# Substitutions in a nanobody designed against a Pseudomonas Hpt domain

The target was an Hpt domain-containing protein from Pseudomonas.

Target sequence: MLVSLMNEAREDGALLEQALASADAPLVMERLHRLVGSLAFVGGADLERHGEQLIAQVQVYGLVASTPQLHAFQRNLQVYITYLSRL

Starting nanobody binder, numbered sequentially along the chain: QVQLVETGGGLVQAGGSLRLSCAASGNTSSVYVMGWFRQAPGKQRELVAAITRRGVAIYADSVKGRFTISRDNTKGSVYLQMNSLKPEDTAVYYCAAYSIDSSGRSDRYWGRGTQVTVSS

A model of the two together, with the target as the first chain:
């Protein structure tokens, strides 16, 4: 249940990193939308809000301008998932 | 296939307020981000504010604390409350909408713009 959602978020986070490395804007957006949806169910409200801000930022400013903030988001996601794995 | 109609522009004294409205119509089910840009004579068009369908907003630094973007998903409308207006806010304000499909592909739509003039 919770473990299943955390594993999906971990996988989507890794796939987000791959999409960033390939500069694939549609794939970045797809993964961001999935992650934001998952975070709503696992209680990551601050991280969920950050992901929503990045969705708007990528659409408005483009992927290149948003990449540093997307990397910061991915790092924060990994920290949060690690926290959840300890209950 | 998204049409945007802005209203609410006009002439106002410095320190005053205006509220801009933008109504979206057409294939709006895929519109996730809506927002406002502005362009003053001789300057590049710049973001003012944007908001997601879930109500999360971003703002340009120059308007933080003075402008508020909001959205009514039922009506398909986005609003910009502009308070403490300054002469440097004088510009044509454009509504923008951004669609996104299930594969992450995105399109952008513009309104025709509405003039805001702030006199000192």
């Amino acid at each position: 249940m919770l473990v299943s959602l955390m594993n999906e978020a971990r996988e989507d986070g890794a796939l987000l990193e791959q999409a960033l490395a390939s500069a694939d804007a549609p794939l970045v957006m797809e993964r961001l939308h999935r992650l934001v949806g998952s975070l709503a169910f696992v209680g990551g409200a601050d991280l969920e809000r950050h992901g929503e801000q990045l969705i708007a930022q990528v659409q408005v400013y483009g992927l290149v301008a948003s990449t540093p903030q997307l990397h910061a988001f991915q790092r924060n996601l990994q920290v949060y998932i690690t926290y959840l794995s300890r209950l | 296939q998204v049409q945007l109609v802005e209203t609410g522009g006009g002439l106002v004294q410095a320190g005053g307020s205006l509220r801009l409205s933008c109504a979206a119509s057409g294939n709006t089910s895929s519109v996730y981000v809506m927002g406002w840009f502005r362009q003053a004579p001789g300057k590049q068009r710049e973001l003012v504010a944007a908001i997601t369908r879930r109500g999360v907003a971003i703002y340009a630094d120059s308007v933080k604390g003075r402008f508020t973007i909001s959205r009514d998903n039922t009506k398909g409308s986005v609003y910009l409350q502009m308070n403490s207006l300054k002469p440097e806010d004088t510009a044509v304000y454009y509504c923008a909408a951004y669609s996104i499909d299930s594969s992450g592909r995105s399109d952008r739509y513009w309104g025709r713009g509405t003039q805001v003039t702030v006199s000192s």

Every structure and binding outcome described here was predicted by computation, and none was measured.

## 1. Val56Tyr and Ser103Ala

In the starting binder, Val56 of CDR2 packed against target Glu52 and Gln53, while Ser103 of CDR3 grazed target Pro26. Predicted affinity increased greatly, and this candidate became the template for further substitutions.

Tyr56 lay against target Glu48, Arg49 and Glu52 and hydrogen-bonded to Glu48, and the backbone of binder Ala57 gained a hydrogen bond to target Gln53. Ala103 made no stable contact. A ring with a polar tip plausibly suited these long, charged side chains, although the two substitutions were not separated.

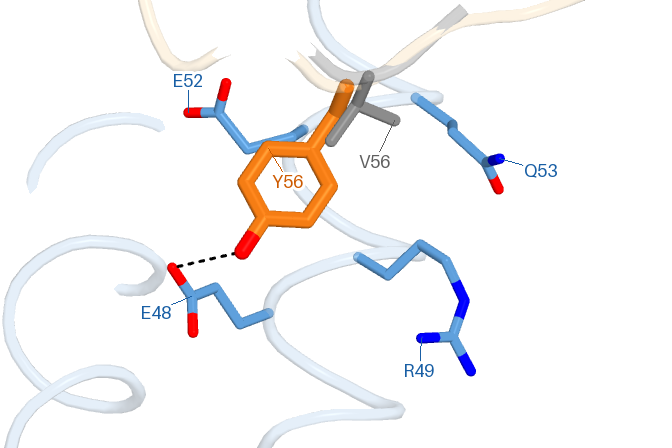
Val56Tyr near target Glu48, Arg49, Glu52 and Gln53, with the old side chain gray, the new one orange and target residues blue. Dashes in these pictures mark polar contacts in a single prediction; the description keeps to bonds found in a majority of the models.

## 2. Tyr98Met and Ser106Tyr

Within CDR3, Tyr98 rested on target Gln59 and Val60, and Ser106 brushed Gln59. The pair was predicted to destabilize the complex severely, so the template was kept.

No reliable binding mode emerged. Methionine may have been a poor replacement for a flat ring, or tyrosine too bulky at 106.

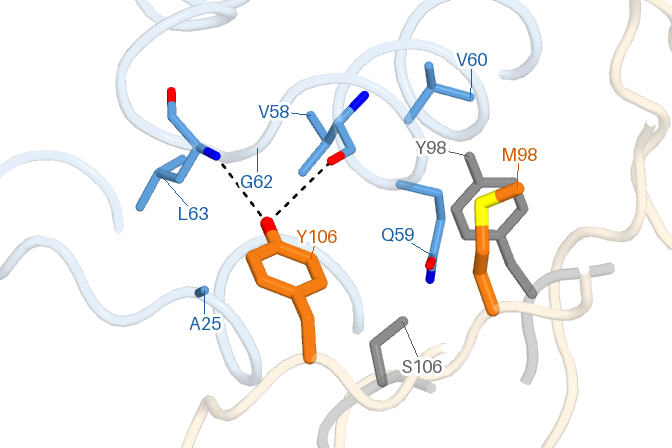
Tyr98Met and Ser106Tyr near target Val58, Gln59, Val60 and Leu63.

## 3. Ala57Ser and Ile58Asn

Binder Ala57 bonded to target Gln53 through its backbone, and its CDR2 neighbor Ile58 packed against target Gln53 and Ala56. These substitutions were predicted to be highly damaging and were discarded.

The binder could not be placed with confidence. Both side chains became more polar, and the loss of isoleucine's nonpolar packing was one possible cause.

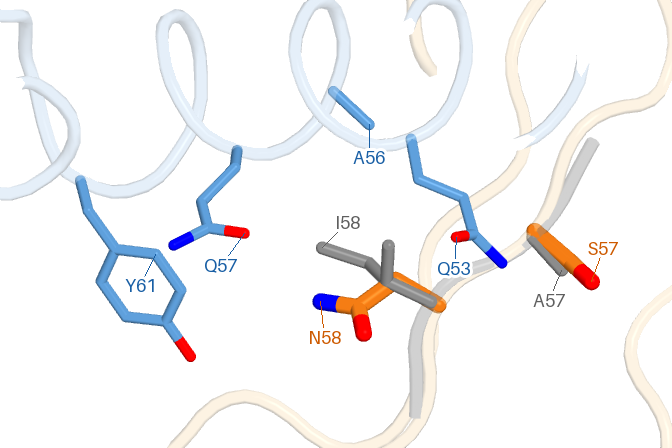
Ala57Ser and Ile58Asn, overlaid on the template's pose, near target Gln53, Ala56, Gln57 and Tyr61.

## 4. Ala57Asn

This candidate altered only binder Ala57, whose contact was the backbone hydrogen bond to target Gln53. Predicted affinity fell sharply, and alanine was retained.

The prediction gave no dependable pose. The contacts did not explain this, since asparagine has the same backbone groups, but a larger side chain may have disturbed the local shape of CDR2.

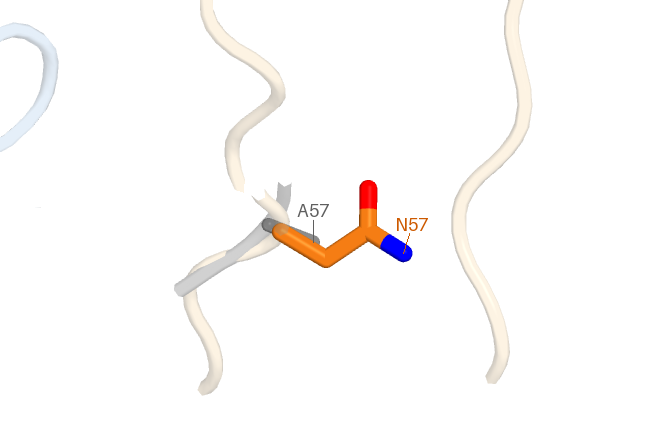
Ala57Asn, overlaid on the template's pose, with no target residue close enough to be drawn.

## 5. Thr52Lys and Ser106Gln

Binder Thr52, in CDR2, packed against and hydrogen-bonded to target Glu52, while binder Ser106 lightly touched target Gln59. The combination was predicted to destabilize the complex strongly and was dropped.

Its binding mode was uncertain. Lysine complements glutamate in charge, but may have been too long for a site that threonine already reached. The larger residue at 106 could also have contributed.

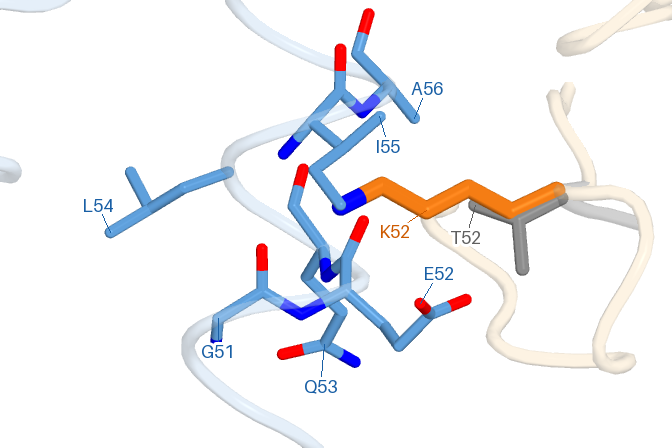
Thr52Lys, overlaid on the template's pose, near target Glu52, Gln53, Ile55 and Ala56.

## 6. Tyr98Phe and Ile100Leu

In the template's CDR3, Tyr98 packed against target Gln59 and Val60, whereas Ile100 had no persistent target contact. Together the substitutions were predicted to be advantageous, and the candidate became the new template.

Phe98 preserved the ring's contacts, suggesting that the hydroxyl was dispensable. Leu100 settled against target Met29 and His33, both of which offer surfaces for a nonpolar side chain. This added packing was a plausible source of the gain, though neither substitution was tested alone.

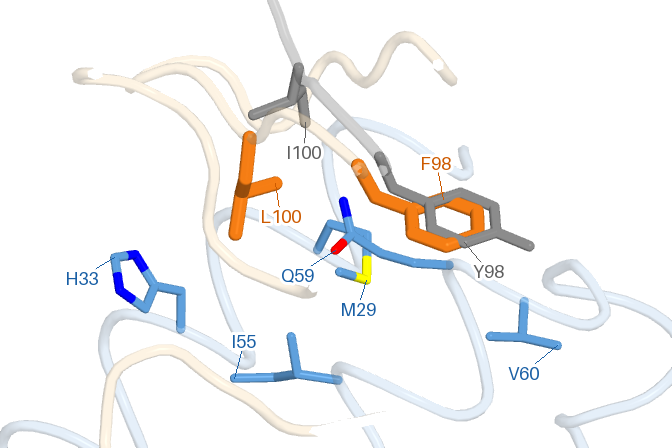
Tyr98Phe and Ile100Leu near target Met29, His33, Ile55, Gln59 and Val60.

## 7. Val33Ala and Leu100Phe

Val33 of CDR1 contacted target Ala56 and Gln59, and binder Leu100 contacted target Met29 and His33. A large decrease in predicted affinity followed, leaving the template in place.

No convincing pose was found. Alanine may have left a gap against the target helix, or the rigid phenyl ring may not have fitted where leucine did.

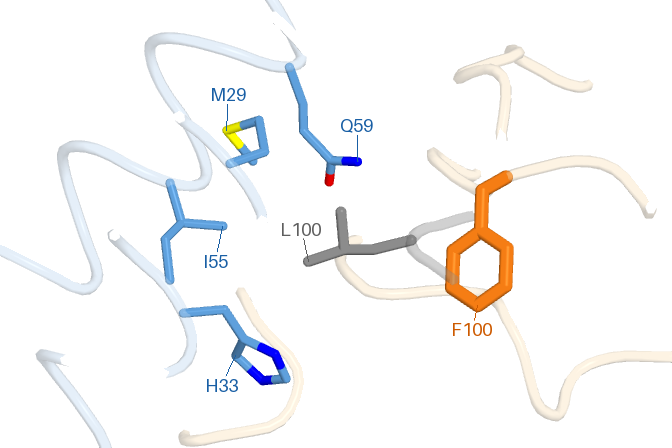
Leu100Phe, overlaid on the template's pose, near target Met29, His33, Ile55 and Gln59.

## 8. Tyr56Phe and Ala103Ser

Binder Tyr56 packed along target Glu48, Arg49 and Glu52 and hydrogen-bonded to Glu48, while binder Ala103 skimmed target Pro26 and Glu30. Predicted affinity decreased, and neither substitution was adopted.

Phe56 still touched Arg49 and Glu52 but lost Glu48, and Ser103 had no stable contact. Binder Arg54 gained a salt bridge to target Glu52. The result was consistent with a useful role for the tyrosine hydroxyl, although position 103 changed too.

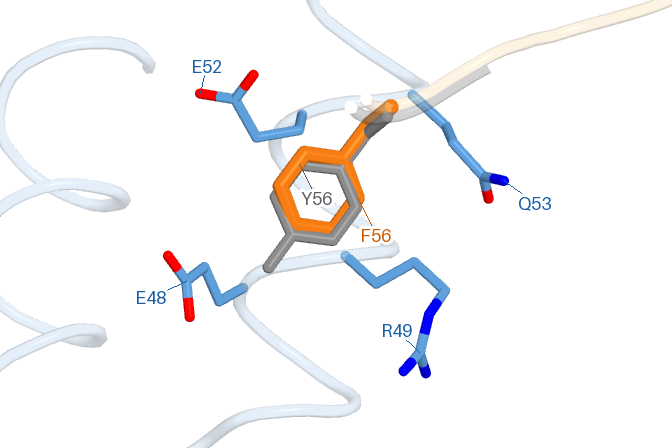
Tyr56Phe near target Glu48, Arg49, Glu52 and Gln53.

## 9. Ser99Thr

Ser99 of CDR3 formed a backbone hydrogen bond to target Gln59. Its replacement was predicted to stabilize the complex, and this candidate became the template.

Thr99 made the same bond, so the contacts did not account for the gain. Its branched side chain may have helped hold the loop in a suitable conformation.

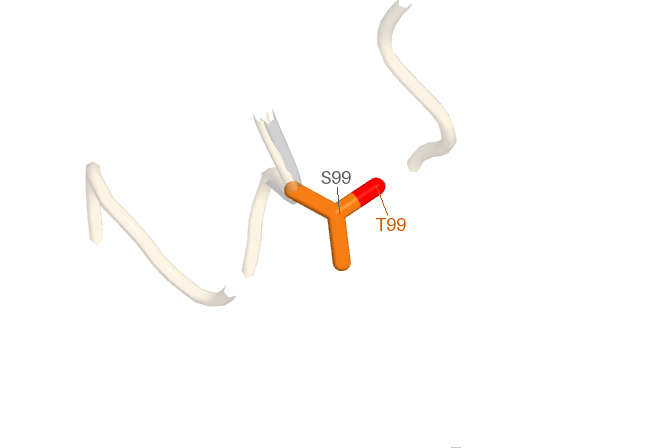
Ser99Thr, with no target residue close enough to be drawn.

## 10. Val33Thr and Ala57Leu

Binder Val33 packed against target Ala56 and Gln59, and binder Ala57 made its backbone bond to target Gln53. The pair was predicted to be damaging and was not carried forward.

Thr33 exchanged its packing for a hydrogen bond to Gln59, and Leu57 had no steady contact. Binder Tyr32, Tyr56 and Ile58 lost packing against target His33, Glu48 and Gln53, respectively. Binder Arg54 gained a salt bridge to target Glu52, and Ile58 reached target Tyr61. These scattered changes suggested a shifted, less favorable fit.

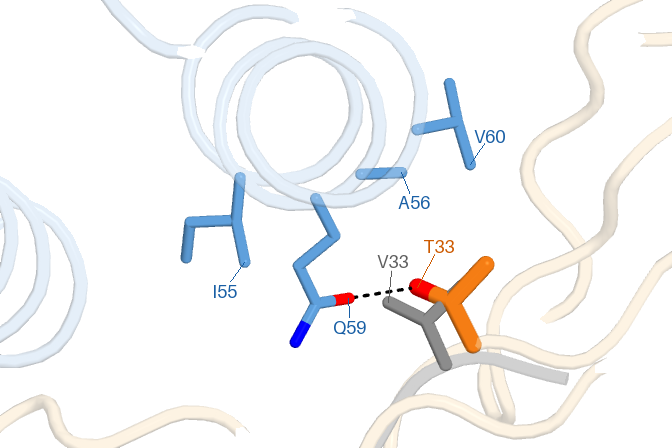
Val33Thr near target Ile55, Ala56, Gln59 and Val60.

## 11. Ala57Ile and Leu100Ile

In the template, binder Ala57 bonded through its backbone to target Gln53, and binder Leu100 lay against target Met29 and His33. Predicted affinity dropped steeply, so the template was unchanged.

Ile100 kept both contacts, but Ile57 lost the backbone bond. Binder Tyr32, Val33 and Arg105 no longer packed against target Glu52, Gln59 and Pro26, respectively, although binder Arg54 formed a salt bridge with Glu52. Position 57 was the likelier cause, given that Ala57Asn alone had also been unfavorable.

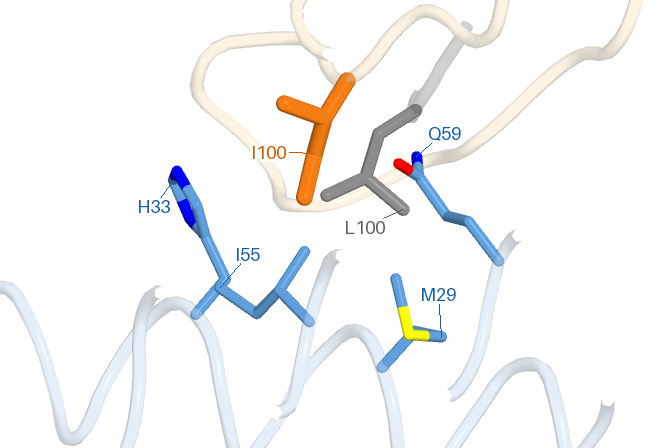
Leu100Ile near target Met29, His33, Ile55 and Gln59.

## 12. Tyr56Trp and Thr99Asp

Binder Tyr56 spanned target Glu48, Arg49 and Glu52, with a hydrogen bond to Glu48, and the backbone of binder Thr99 bonded to target Gln59. This candidate was predicted to destabilize the complex greatly and was set aside.

Like phenylalanine, Trp56 retained Arg49 and Glu52 but lost Glu48. Asp99 only grazed Gln59, binder Ser106 lost a hydrogen bond to Gln59, and binder Arg105 left target Pro26. Tryptophan apparently could not replace the tyrosine hydroxyl, and the new charge may have unsettled CDR3.

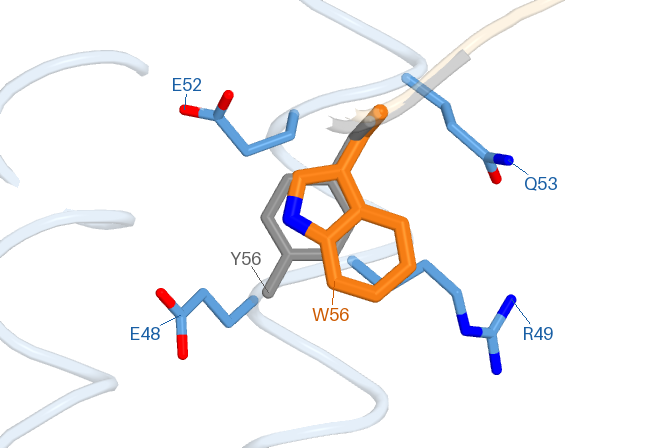
Tyr56Trp near target Glu48, Arg49, Glu52 and Gln53.

## 13. Tyr32Asn and Arg105Lys

Tyr32 of CDR1 packed against target His33, Glu52 and Ile55 and hydrogen-bonded to Glu52. Arg105 of CDR3 rested on target Pro26. Predicted affinity decreased, and the template was retained.

Asn32 bonded to target Gln59 instead, and Lys105 made no lasting contact. Binder Val33 and Phe37 lost packing against target Gln59 and Val60, and binder Thr52 lost its hydrogen bond to target Glu52. New contacts from binder Arg54, Tyr56 and Ile58 to target Glu52, Gln53 and Tyr61, respectively, did not compensate. Removing the large ring may have let the binder shift.

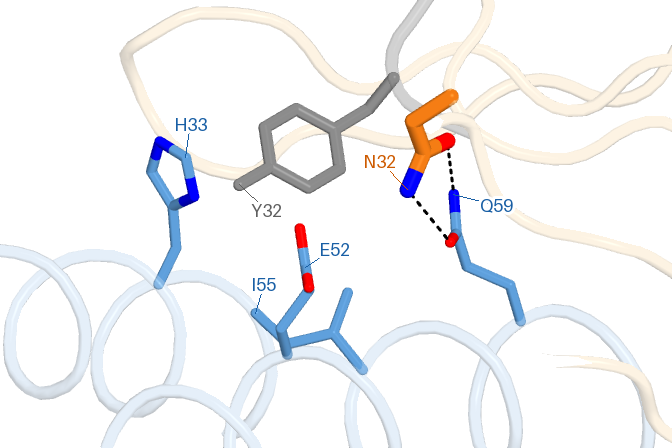
Tyr32Asn near target His33, Glu52, Ile55 and Gln59.

## 14. Arg54His and Ser106Met

Arg54 of CDR2 formed a salt bridge with target Glu48 and packed against target Glu52, while binder Ser106 hydrogen-bonded to target Gln59. The substitutions were predicted to be very damaging and were rejected.

His54 packed against and hydrogen-bonded to Glu52, but the salt bridge was gone. Met106 traded the hydrogen bond for packing against target Met29 and Gln59. Binder Tyr56 lost its packing on Glu48, and binder Ala57 and Arg105 lost their contacts with target Gln53 and Pro26. Shorter and largely neutral, histidine probably suited this acidic patch less well, though Met106 may have shared responsibility.

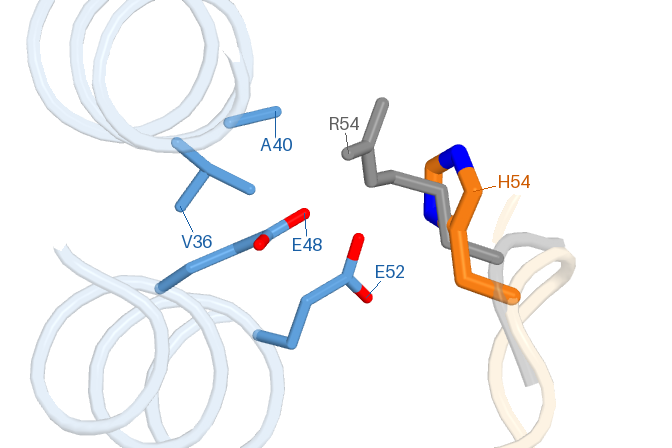
Arg54His near target Val36, Ala40, Glu48 and Glu52.

## 15. Thr52His and Ala103Lys

Binder Thr52 packed against and hydrogen-bonded to target Glu52, and binder Ala103 made glancing contact with target Pro26, Leu27 and Glu30. Predicted affinity decreased substantially, and the template stood.

The complex had no well-defined pose. Histidine may have crowded target Glu52, but an effect of Lys103 could not be excluded.

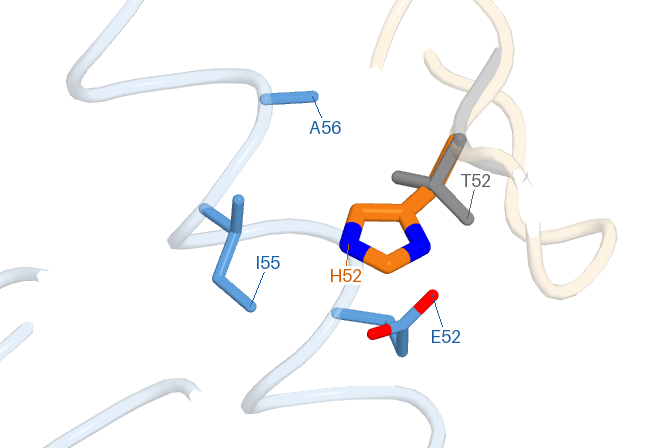
Thr52His, overlaid on the template's pose, near target Glu52, Ile55 and Ala56.

## 16. Thr52Tyr

Here the sole substitution was at binder Thr52, which lay against target Glu52 and hydrogen-bonded to it. It was predicted to destabilize the complex severely and was not kept.

Again no reliable pose emerged. Tyrosine also carries a hydroxyl, but on a much larger side chain. Limited space would explain this result and fit those with lysine and histidine.

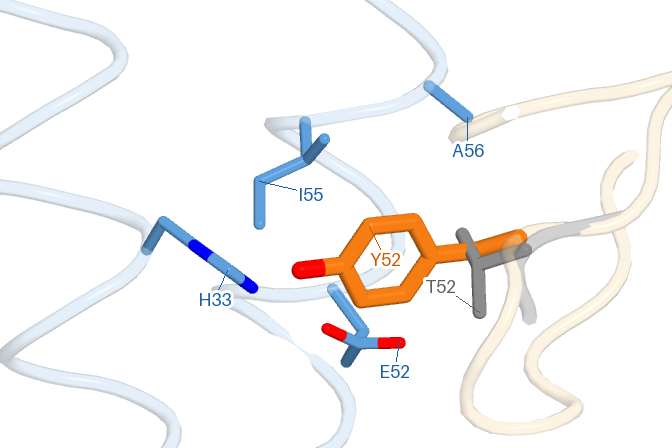
Thr52Tyr, overlaid on the template's pose, near target His33, Glu52, Ile55 and Ala56.

## Final design and features favored by the predictions

The best design was candidate 9, which carried Val56Tyr, Tyr98Phe, Ser99Thr, Ile100Leu and Ser103Ala. Its predicted affinity was much higher than that of the starting binder, and its interface was modelled with confidence.

Final sequence: QVQLVETGGGLVQAGGSLRLSCAASGNTSSVYVMGWFRQAPGKQRELVAAITRRGYAIYADSVKGRFTISRDNTKGSVYLQMNSLKPEDTAVYYCAAFTLDSAGRSDRYWGRGTQVTVSS

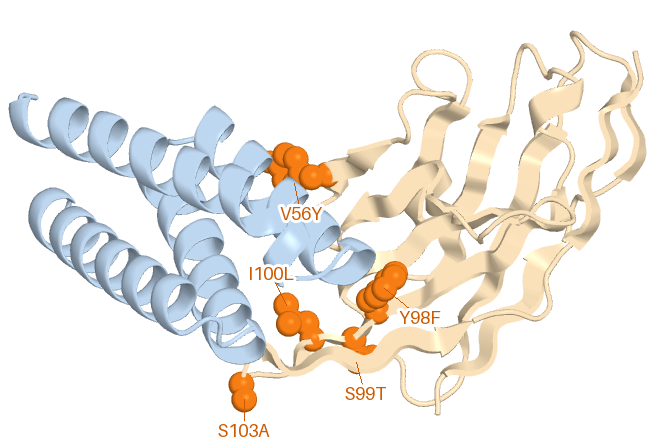
The final complex, with the target pale blue, the binder pale orange and side chains that differ from the start shown as orange spheres.

Around target Glu48 and Glu52, the predictions favored complementary charge and hydroxyl groups: a long, positive arginine at binder position 54, tyrosines at 32 and 56, and a compact threonine at 52.

Elsewhere they favored nonpolar packing. Binder Val33 and Ile58 flanked target Ala56, and Phe98 joined the framework residues Phe37 and Leu47, which were never varied, around target Val60. Binder Leu100 covered target Met29 and His33, and Arg105 rested on target Pro26. Small residues accompanied the remaining hydrogen bonds, from the backbone of binder Ala57 to target Gln53, and from the Thr99 backbone and Ser106 to target Gln59.

The predictions argued most directly against enlarging binder positions 52 and 57, where single substitutions were strongly unfavorable. Evidence from paired substitutions, which was less certain, also disfavored bulk at 106, negative charge at 99, loss of the ring at 32 or 98, smaller or more polar residues at 33 and 58, and replacements at 54 or 56 that gave up contact with target Glu48.